Interviewer: The target is the acid stress-induced BolA-like protein IbaG/YrbA from Actinomycetota: MATSEELKQRIETAIPGSSAQVTGDDGHHFEAVVVAPQFEGMSRIAQHRLVYDVFEGELGGRIHALSLQTKAPARTSS

The starting binder is an antibody Fv: VH: EVQLQQSGPELEKPGASVKISCKASGYTFTDYYMNWVKQSNGKSLEWIGNIYPEVGRTSYNQKFKGRATLTVDKSSSTAYMQLKSLTSEDSAVYYCARGELGKSRLLYWGQGTTLTVSS VL: DIQMTQSPASLSASVGETVTITCRASKNIYRRVAWYQQKQGKSPQLLVYNADKLAEGVPSRFSGSGSGTQFSLKINSLQPEDFGSYYCQHTPPLSQTFGGGTKLEIK

In silico complex, binder last:
């Protein structure tokens, strides 16, 4: 089964410069907080799809459930 | 219906620059990465890079970094690829391509733009 | 930094034969592979995604398989319209790497 460490490493490898905090060590239900510069200018739906695309074909199966919080890196608003 | 219409053939000399356009229609241009792919001698495919049009964020294959520049014009739904310091090895067909919503696989391709670089 | 090694580089076959094209990844890429067909003078077209899922409209004589580092595209009962070039591709969300391609020619 999947582990939170595996999911963290896959997200951070697939989305360069991202940071993922993944919890849910039952091997089935995971929560992830992902910060990535690529999220700037994306809708929340697009941000979530970018992360879910890392695991396309595995969600609802090997990775039973993955809930997401996504954030762009903090910066001064202009 | 999604369509990607590229600009016509280019003939250039070594050392010059070229800018190829890709006009998108049939979808919300700013919602999807636009990718550029080079095909040499009708065989090798190489990813050049992509751009996220909403903010203009780019990523490049290391091989093309510093020589290729990807830009967009959001008002005309048009993506551009500029290639500078041309050599004969840049002679190729160049494609723009877009994936499905939220997916990286390339479902929609432009018709290709042939670039010939010769002295 | 993923390398995709596709083989063979060229292949001759007759109509009705079954052919297999392979692609090897330099690291575990799970099931993140797509396959494309390119006919002479045309843009590439998606055949397979996620290693084994057929794109819409693709005949069932095409099948993809594999996971990890070894992937295959199989064409059963080759038809005249199947001659052309085939490419595998690693499909992470934000970048892409193609295999070297396989030219499938009529014997």
């Amino acid at each position: 089964m999947a582990t939170s460490e595996e999911l963290k490493q896959r997200i951070e490898t697939a989305i360069p410069g991202s940071s993922a905090q993944v919890t849910g060590d039952d091997g089935h239900h995971f929560e992830a907080v992902v910060v990535a510069p690529q999220f700037e200018g994306m809708s929340r739906i697009a941000q979530h799809r970018l992360v879910y695309d890392v695991f396309e074909g595995e969600l609802g199966g090997r990775i039973h459930a993955l809930s997401l919080q996504t954030k762009a890196p903090a910066r001064t608003s202009s | 219906e999604v369509q990607l219409q590229q600009s016509g053939p280019e003939l250039e000399k070594p050392g010059a620059s070229v800018k190829i356009s890709c006009k998108a229609s049939g979808y919300t241009f700013t919602d999807y990465y636009m990718n550029w792919v080079k095909q040499s001698n009708g065989k090798s495919l190489e990813w050049i890079g992509n751009i996220y049009p909403e903010v203009g964020r780019t990523s490049y294959n290391q091989k093309f970094k510093g020589r290729a520049t990807l830009t967009v014009d959001k008002s005309s739904s048009t993506a551009y690829m500029q290639l500078k310091s041309l050599t004969s090895e840049d002679s190729a067909v160049y494609y723009c391509a877009r994936g499905e919503l939220g997916k990286s696989r390339l479902l929609y391709w432009g018709q290709g733009t042939t670039l010939t670089v010769s002295s | 930094d993923i390398q995709m090694t596709q083989s063979p580089a060229s292949l001759s076959a007759s109509v009705g034969e079954t052919v297999t094209i392979t692609c090897r990844a330099s690291k575990n890429i799970y099931r993140r592979v797509a396959w494309y067909q390119q006919k002479q003078g045309k843009s590439p077209q998606l055949l397979v995604y996620n290693a084994d899922k057929l794109a819409e409209g693709v005949p069932s004589r095409f099948s993809g398989s594999g996971s990890g580092t070894q992937f295959s595209l199989k064409i059963n009962s080759l038809q005249p319209e199947d001659f052309g070039s085939y490419y595998c591709q690693h499909t992470p969300p934000l970048s892409q790497t193609f295999g070297g391609g396989t030219k499938l020619e009529i014997k």

Where do they meet?

Designer: Numbering each chain sequentially, heavy-chain CDR-H1 and CDR-H2 cover the target from P37 to M42. CDR-H3 and the light chain bring positive charges to target D53 and E56, while CDR-L3 rests on a nonpolar patch of A14, I15, L50 and V54. All structures and changes in binding here are computed, not measured.

Interviewer: What does the first step, heavy-chain E54R+V55Y with light-chain N50W, do?

Designer: It ranks far lower, with no reliable pose. Light-chain N50 hydrogen-bonds to target E56, and the heavy-chain pair lies by target G41. Bulkier residues may crowd either spot.

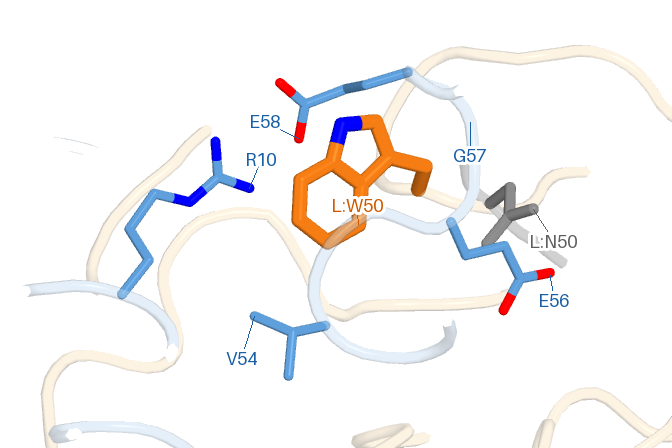
Light-chain N50W near target E56, G57 and E58, with the old side chain gray, the new one orange and target residues blue. These views use one predicted model apiece and draw its polar contacts as dashes; only those that persist from model to model count as bonds in the text.

Interviewer: And light-chain Y49K, in the framework?

Designer: Predicted affinity decreases. The tyrosine grazes target E56, whereas lysine makes no lasting contact, and light-chain N50 loses its hydrogen bond to E56. The ring may position its neighbour.

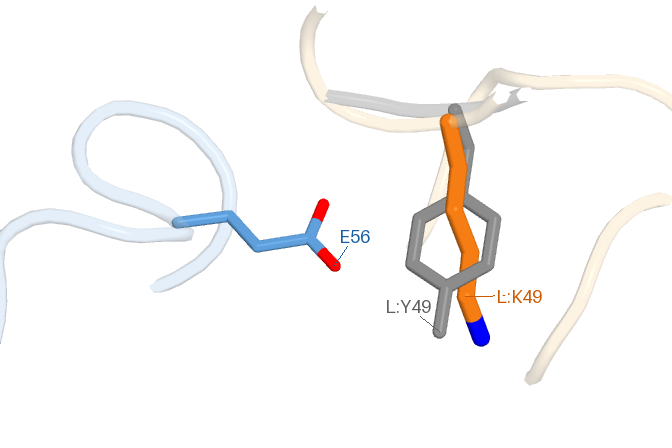
Light-chain Y49K beside target E56.

Interviewer: What about light-chain Y49F?

Designer: It ranks about level and is not kept. Phenylalanine grazes target E56 as tyrosine does, suggesting that the ring matters more than the hydroxyl.

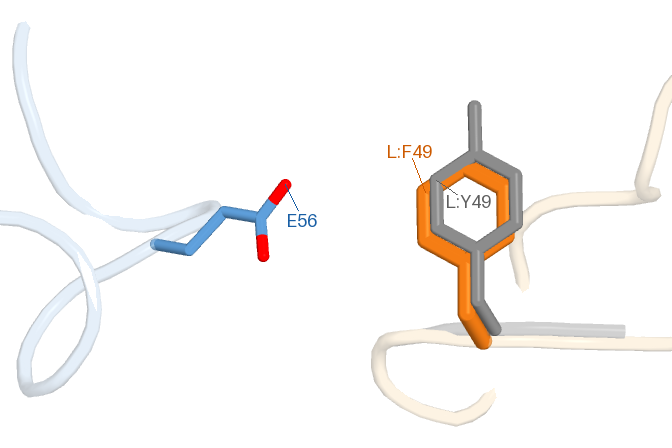
Light-chain Y49F beside target E56.

Interviewer: How does heavy-chain Y52R, in CDR-H2, fare?

Designer: It comes out far behind in the prediction. The tyrosine lies against target M42, and with arginine the antibody has no convincing placement. A charge probably suits that nonpolar methionine poorly.

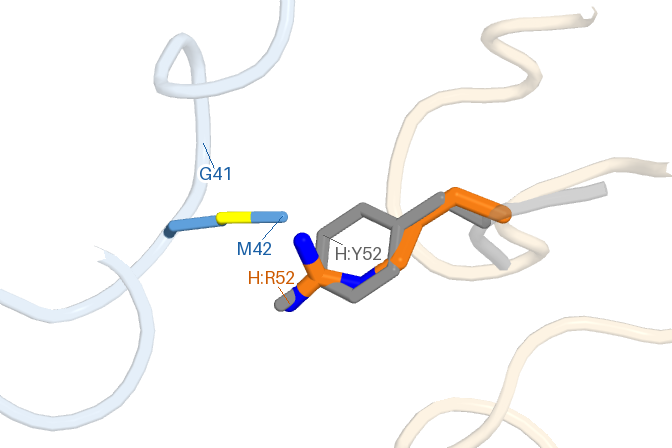
Heavy-chain Y52R near target G41 and M42.

Interviewer: And light-chain L94Y, in CDR-L3?

Designer: It is much less likely to bind, by the model. Leucine nestles among target I15, Q38 and L50. Tyrosine yields no dependable pose, perhaps because it is too large there.

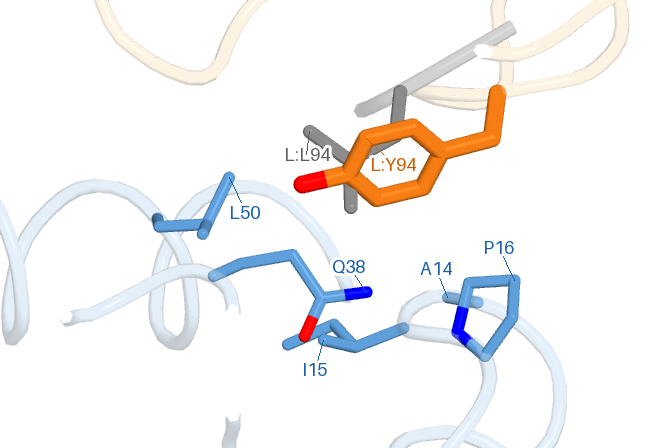
Light-chain L94Y among target I15, Q38 and L50.

Interviewer: What comes of heavy-chain Y52L+R57N+S104L?

Designer: Predicted affinity falls sharply. Heavy-chain R57 hydrogen-bonds to the target backbone at P37, Q38 and E40 and forms a salt bridge with E40; the shorter, neutral asparagine keeps only the Q38 bond. Heavy-chain L52 still meets target M42, and L104 skims target D53. Heavy-chain Y33 loses M42 and light-chain N50 its hydrogen bond. These losses plausibly outweigh some new packing elsewhere.

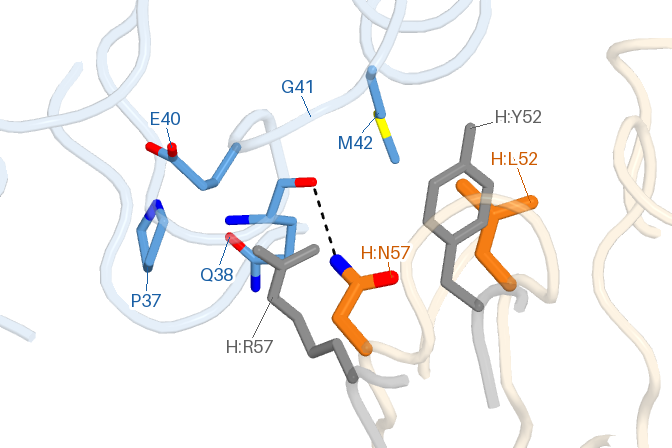
Heavy-chain R57N and Y52L near target P37, Q38, E40 and M42.

Interviewer: And heavy-chain K103Y with light-chain N50F+L94H?

Designer: That ranks far lower, without a trustworthy pose. It removes a salt bridge and a hydrogen bond to target E56, and puts a polar ring where leucine meets target I15 and L50. Any of these could hurt.

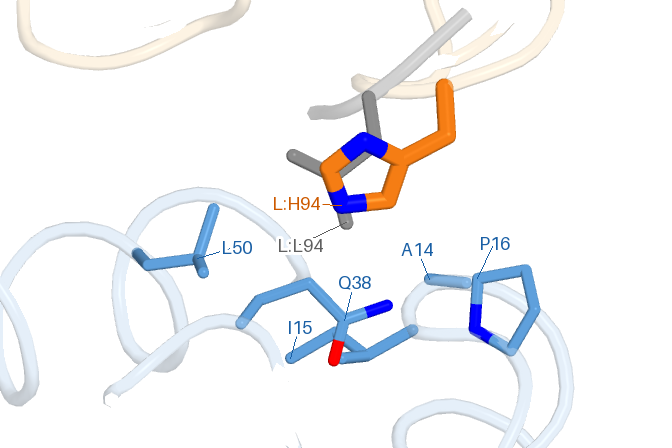
Light-chain L94H, laid onto the earlier pose, near target I15, Q38 and L50.

Interviewer: What about heavy-chain V55A+S104G+R105T?

Designer: It is expected to reduce affinity greatly, and no clear pose emerges. Threonine cannot replace the salt bridge from heavy-chain R105 to target E56, and glycine may loosen CDR-H3.

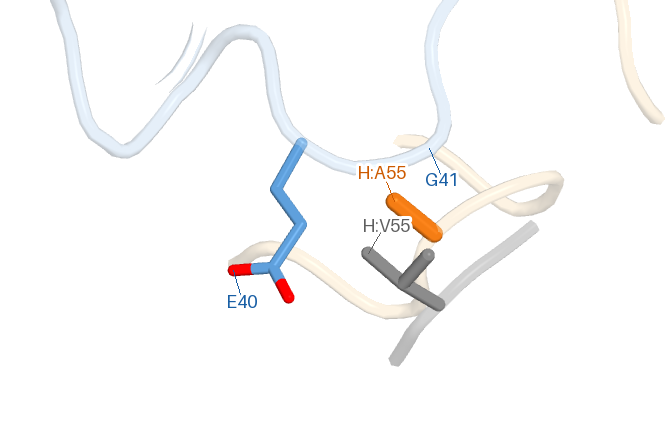
Heavy-chain V55A near target E40 and G41.

Interviewer: And heavy-chain V55G+L101F with light-chain Y30N?

Designer: The prediction puts it far behind and cannot place it reliably. Heavy-chain L101 normally leans on target R49, and light-chain Y30 on target R10. Reshaping both may spoil their fit against those long side chains.

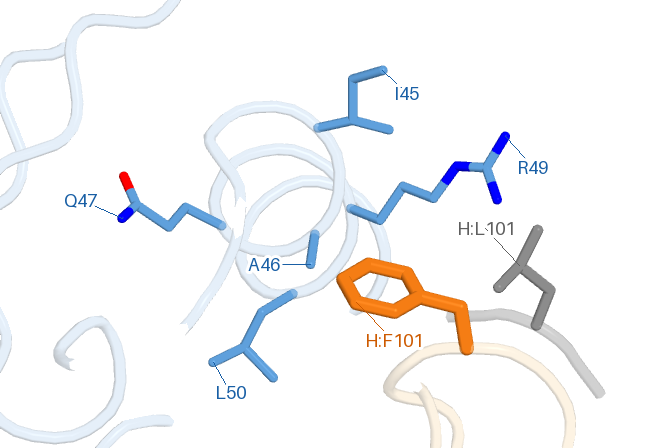
Heavy-chain L101F, laid onto the earlier pose, near target A46, R49 and L50.

Interviewer: How does heavy-chain Y33A+Y52I+L101T do?

Designer: It ranks much lower, with its pose unresolved. Both rings against target M42 disappear, as does the leucine against target R49, so lost nonpolar contact is a likely cause.

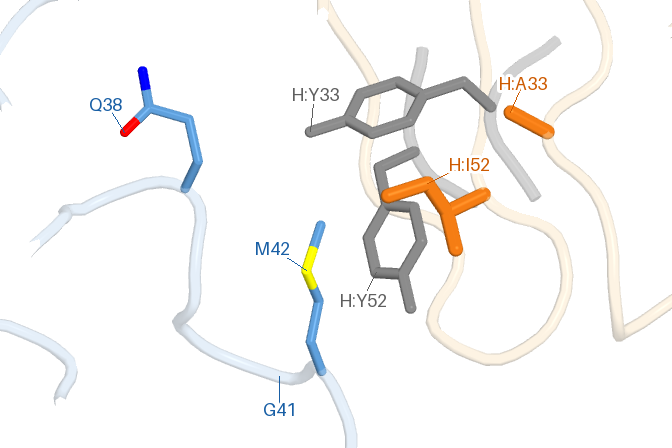
Heavy-chain Y52I and Y33A near target Q38, G41 and M42.

Interviewer: And heavy-chain Y52R+S104G with light-chain L94M?

Designer: Binding is far less likely, by the model, which settles on no pose. Y52R already does this alone, so we learn little about methionine at the target's I15 and L50 patch.

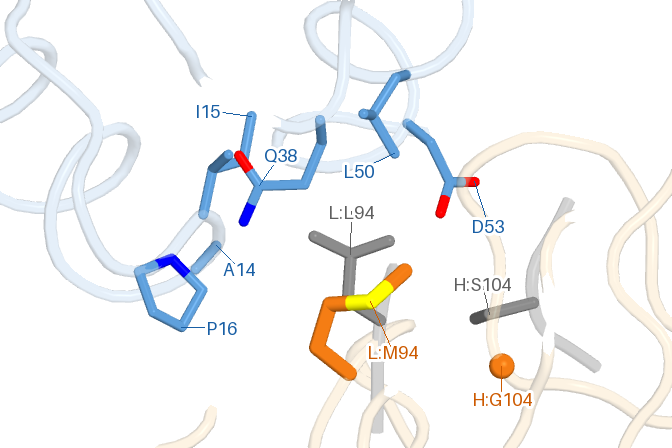
Light-chain L94M and heavy-chain S104G, laid onto the earlier pose, with target I15, L50 and D53.

Interviewer: What of heavy-chain Y52F+G102S with light-chain L94Y?

Designer: Predicted affinity drops steeply, and placement is uncertain. Replacing the leucine beside target I15 and L50 with tyrosine could suffice, as it does alone, leaving the other edits unjudged.

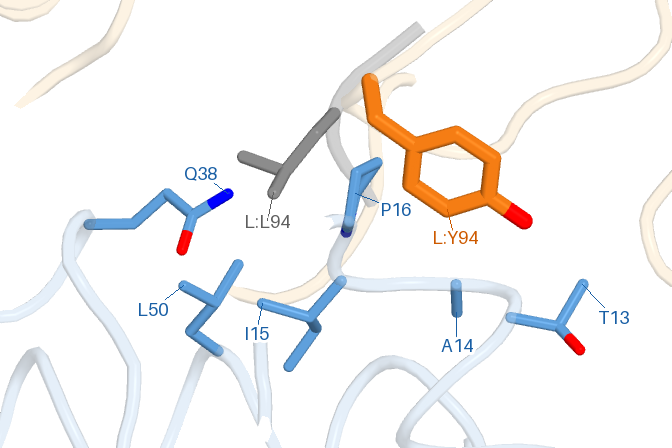
Light-chain L94Y, laid onto the earlier pose, near target I15, Q38 and L50.

Interviewer: And heavy-chain Y52F+E54L+L101Q?

Designer: It ranks far lower, so the start remains the best design so far. The original residues touch target M42, G41 and R49 respectively. All change polarity, but without a credible pose the contacts cannot say which matters.

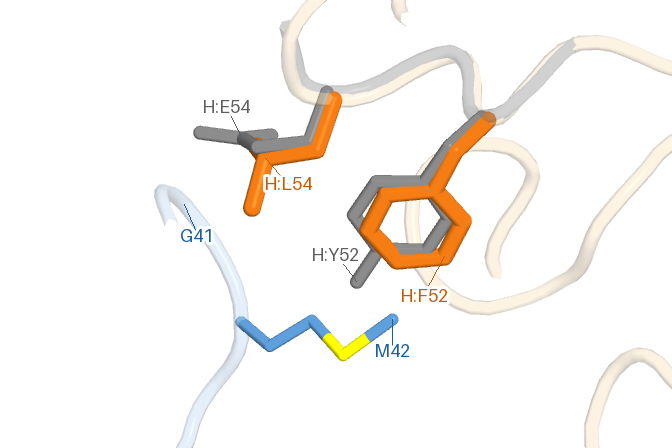
Heavy-chain Y52F and E54L, laid onto the earlier pose, near target G41 and M42.

Interviewer: What about heavy-chain K103R+L106F with light-chain R32K?

Designer: It comes out ahead in the prediction and becomes the best design so far. Heavy-chain K103 forms a salt bridge only with target E56, while arginine's broad charged tip reaches D53 too. Light-chain K32 keeps the hydrogen bond to the D53 backbone but gives up salt bridges to both acids. Heavy-chain F106 makes no lasting contact. The rearranged charges may help, though no edit is isolated.

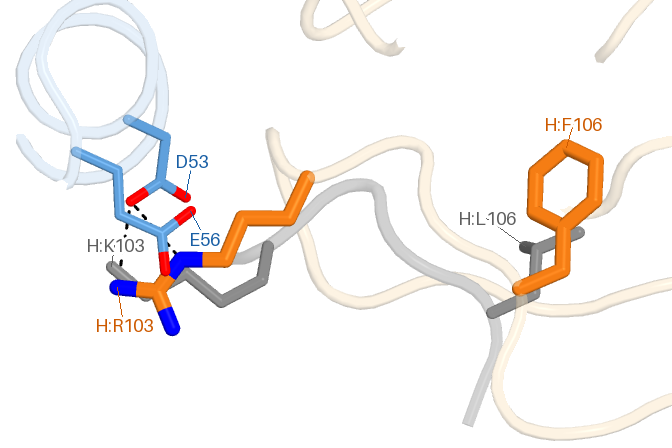
Heavy-chain K103R and L106F with target D53 and E56.

Interviewer: And heavy-chain G99T, in CDR-H3?

Designer: Predicted affinity increases, and the edit is carried forward. Neither residue holds a target contact, but heavy-chain S104 now hydrogen-bonds to target D53 through both backbone and side chain. Light-chain K32 also takes over the D53 salt bridge from heavy-chain R103. Threonine is less flexible than glycine and may steady the loop in a useful shape.

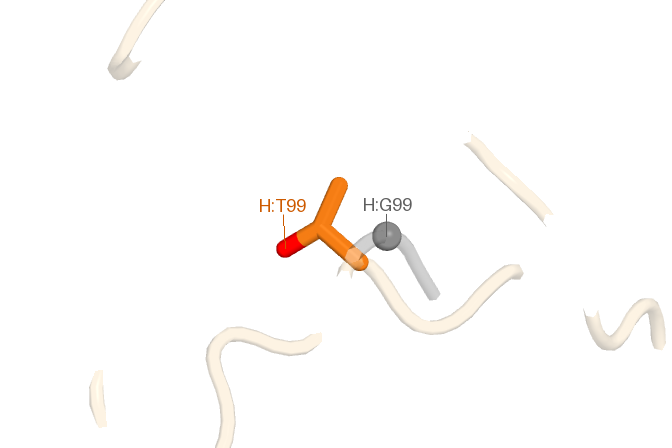
Heavy-chain G99T, with no target residue close enough to draw.

Interviewer: How about heavy-chain L101E+G102D with light-chain N50R?

Designer: It ranks far below the best design so far, and the pose changes. Light-chain position 50 leaves target E56 for a salt bridge with D53, close to the like charge of target R49. The new heavy-chain acids only skim the target around M42 and A46, rather than pairing with R49. The added charges may favor this poorer arrangement.

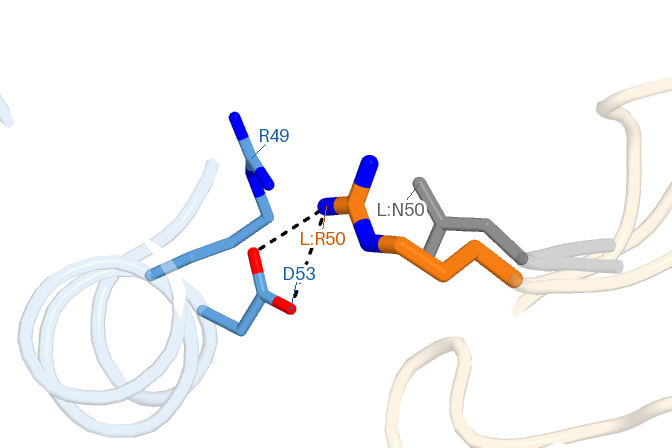
Light-chain N50R near target R49 and D53, with the old binder laid onto the new pose.

Interviewer: And heavy-chain E54D+T58A+L107R?

Designer: It is expected to enhance affinity, and all three edits stay. Aspartate grazes target G41 as glutamate does, and the other two positions make no stable contact before or after. Heavy-chain V55 gains contact with target M42 and light-chain P93 with target L50, while heavy-chain S104 loses its backbone hydrogen bond. The benefit seems indirect, and the contacts do not reveal which edit supplies it.

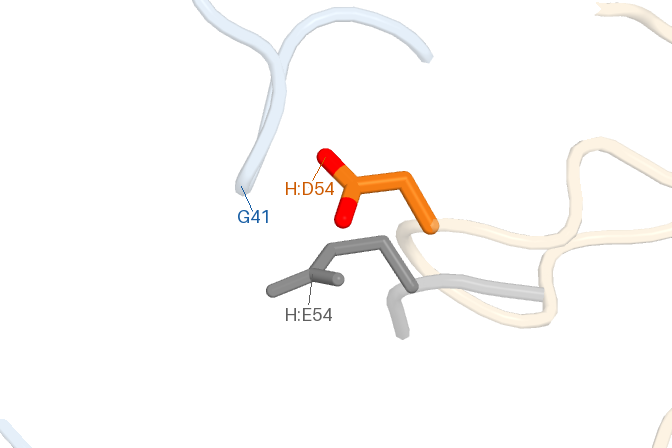
Heavy-chain E54D beside target G41.

Interviewer: What does heavy-chain R57D do?

Designer: Predicted affinity decreases greatly, so it is dropped. Arginine here hydrogen-bonds to the backbone of target P37 and rests against Q38; aspartate gives no reliable pose. Its short side chain cannot donate that bond, and target E40 may repel it.

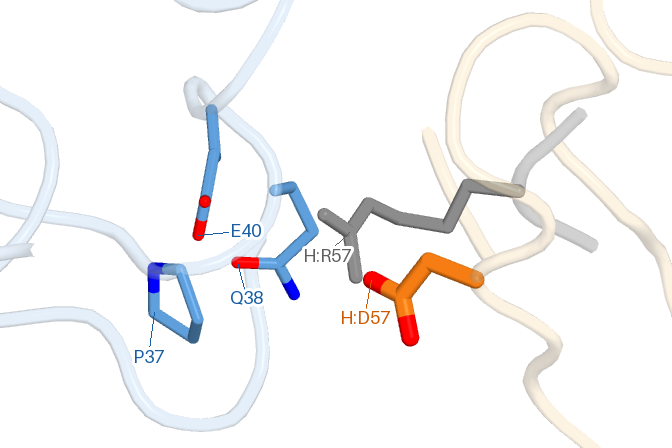
Heavy-chain R57D near target P37, Q38 and E40.

Interviewer: Which design is best overall?

Designer: Heavy-chain E54D+T58A+G99T+K103R+L106F+L107R with light-chain R32K ranks far above the start, with a confidently predicted interface: VH: EVQLQQSGPELEKPGASVKISCKASGYTFTDYYMNWVKQSNGKSLEWIGNIYPDVGRASYNQKFKGRATLTVDKSSSTAYMQLKSLTSEDSAVYYCARTELGRSRFRYWGQGTTLTVSS VL: DIQMTQSPASLSASVGETVTITCRASKNIYRKVAWYQQKQGKSPQLLVYNADKLAEGVPSRFSGSGSGTQFSLKINSLQPEDFGSYYCQHTPPLSQTFGGGTKLEIK

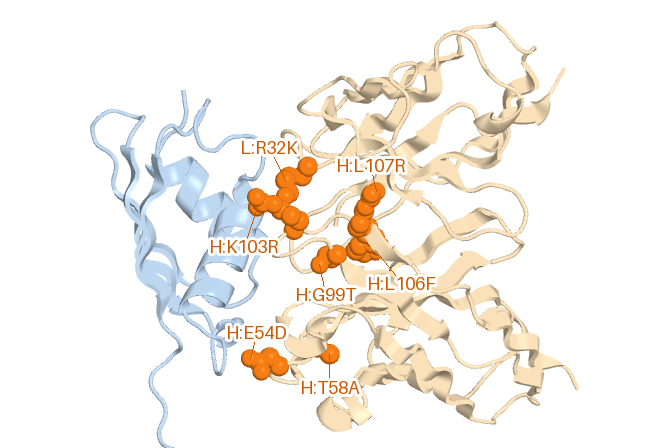
The final complex, with the target pale blue, the binder pale orange and side chains that differ from the start as orange spheres.

Interviewer: What does this target want from a binder?

Designer: The predictions favor positive charges and hydrogen-bond donors at its acids: heavy-chain R103 and R105 for target E56, and light-chain K32 and heavy-chain S104 for target D53, perhaps supported by heavy-chain T99. They also favor a long donor, heavy-chain R57, at the target's P37 backbone.

Elsewhere they favor nonpolar fit: heavy-chain Y33, Y52 and V55 around target M42, light-chain P93 and L94 on the patch around target I15 and L50, heavy-chain L101 against target R49, and light-chain Y30 against target R10. They argue against arginine at heavy-chain 52, aspartate at heavy-chain 57, tyrosine at light-chain 94, and trading the ring at light-chain 49 for lysine.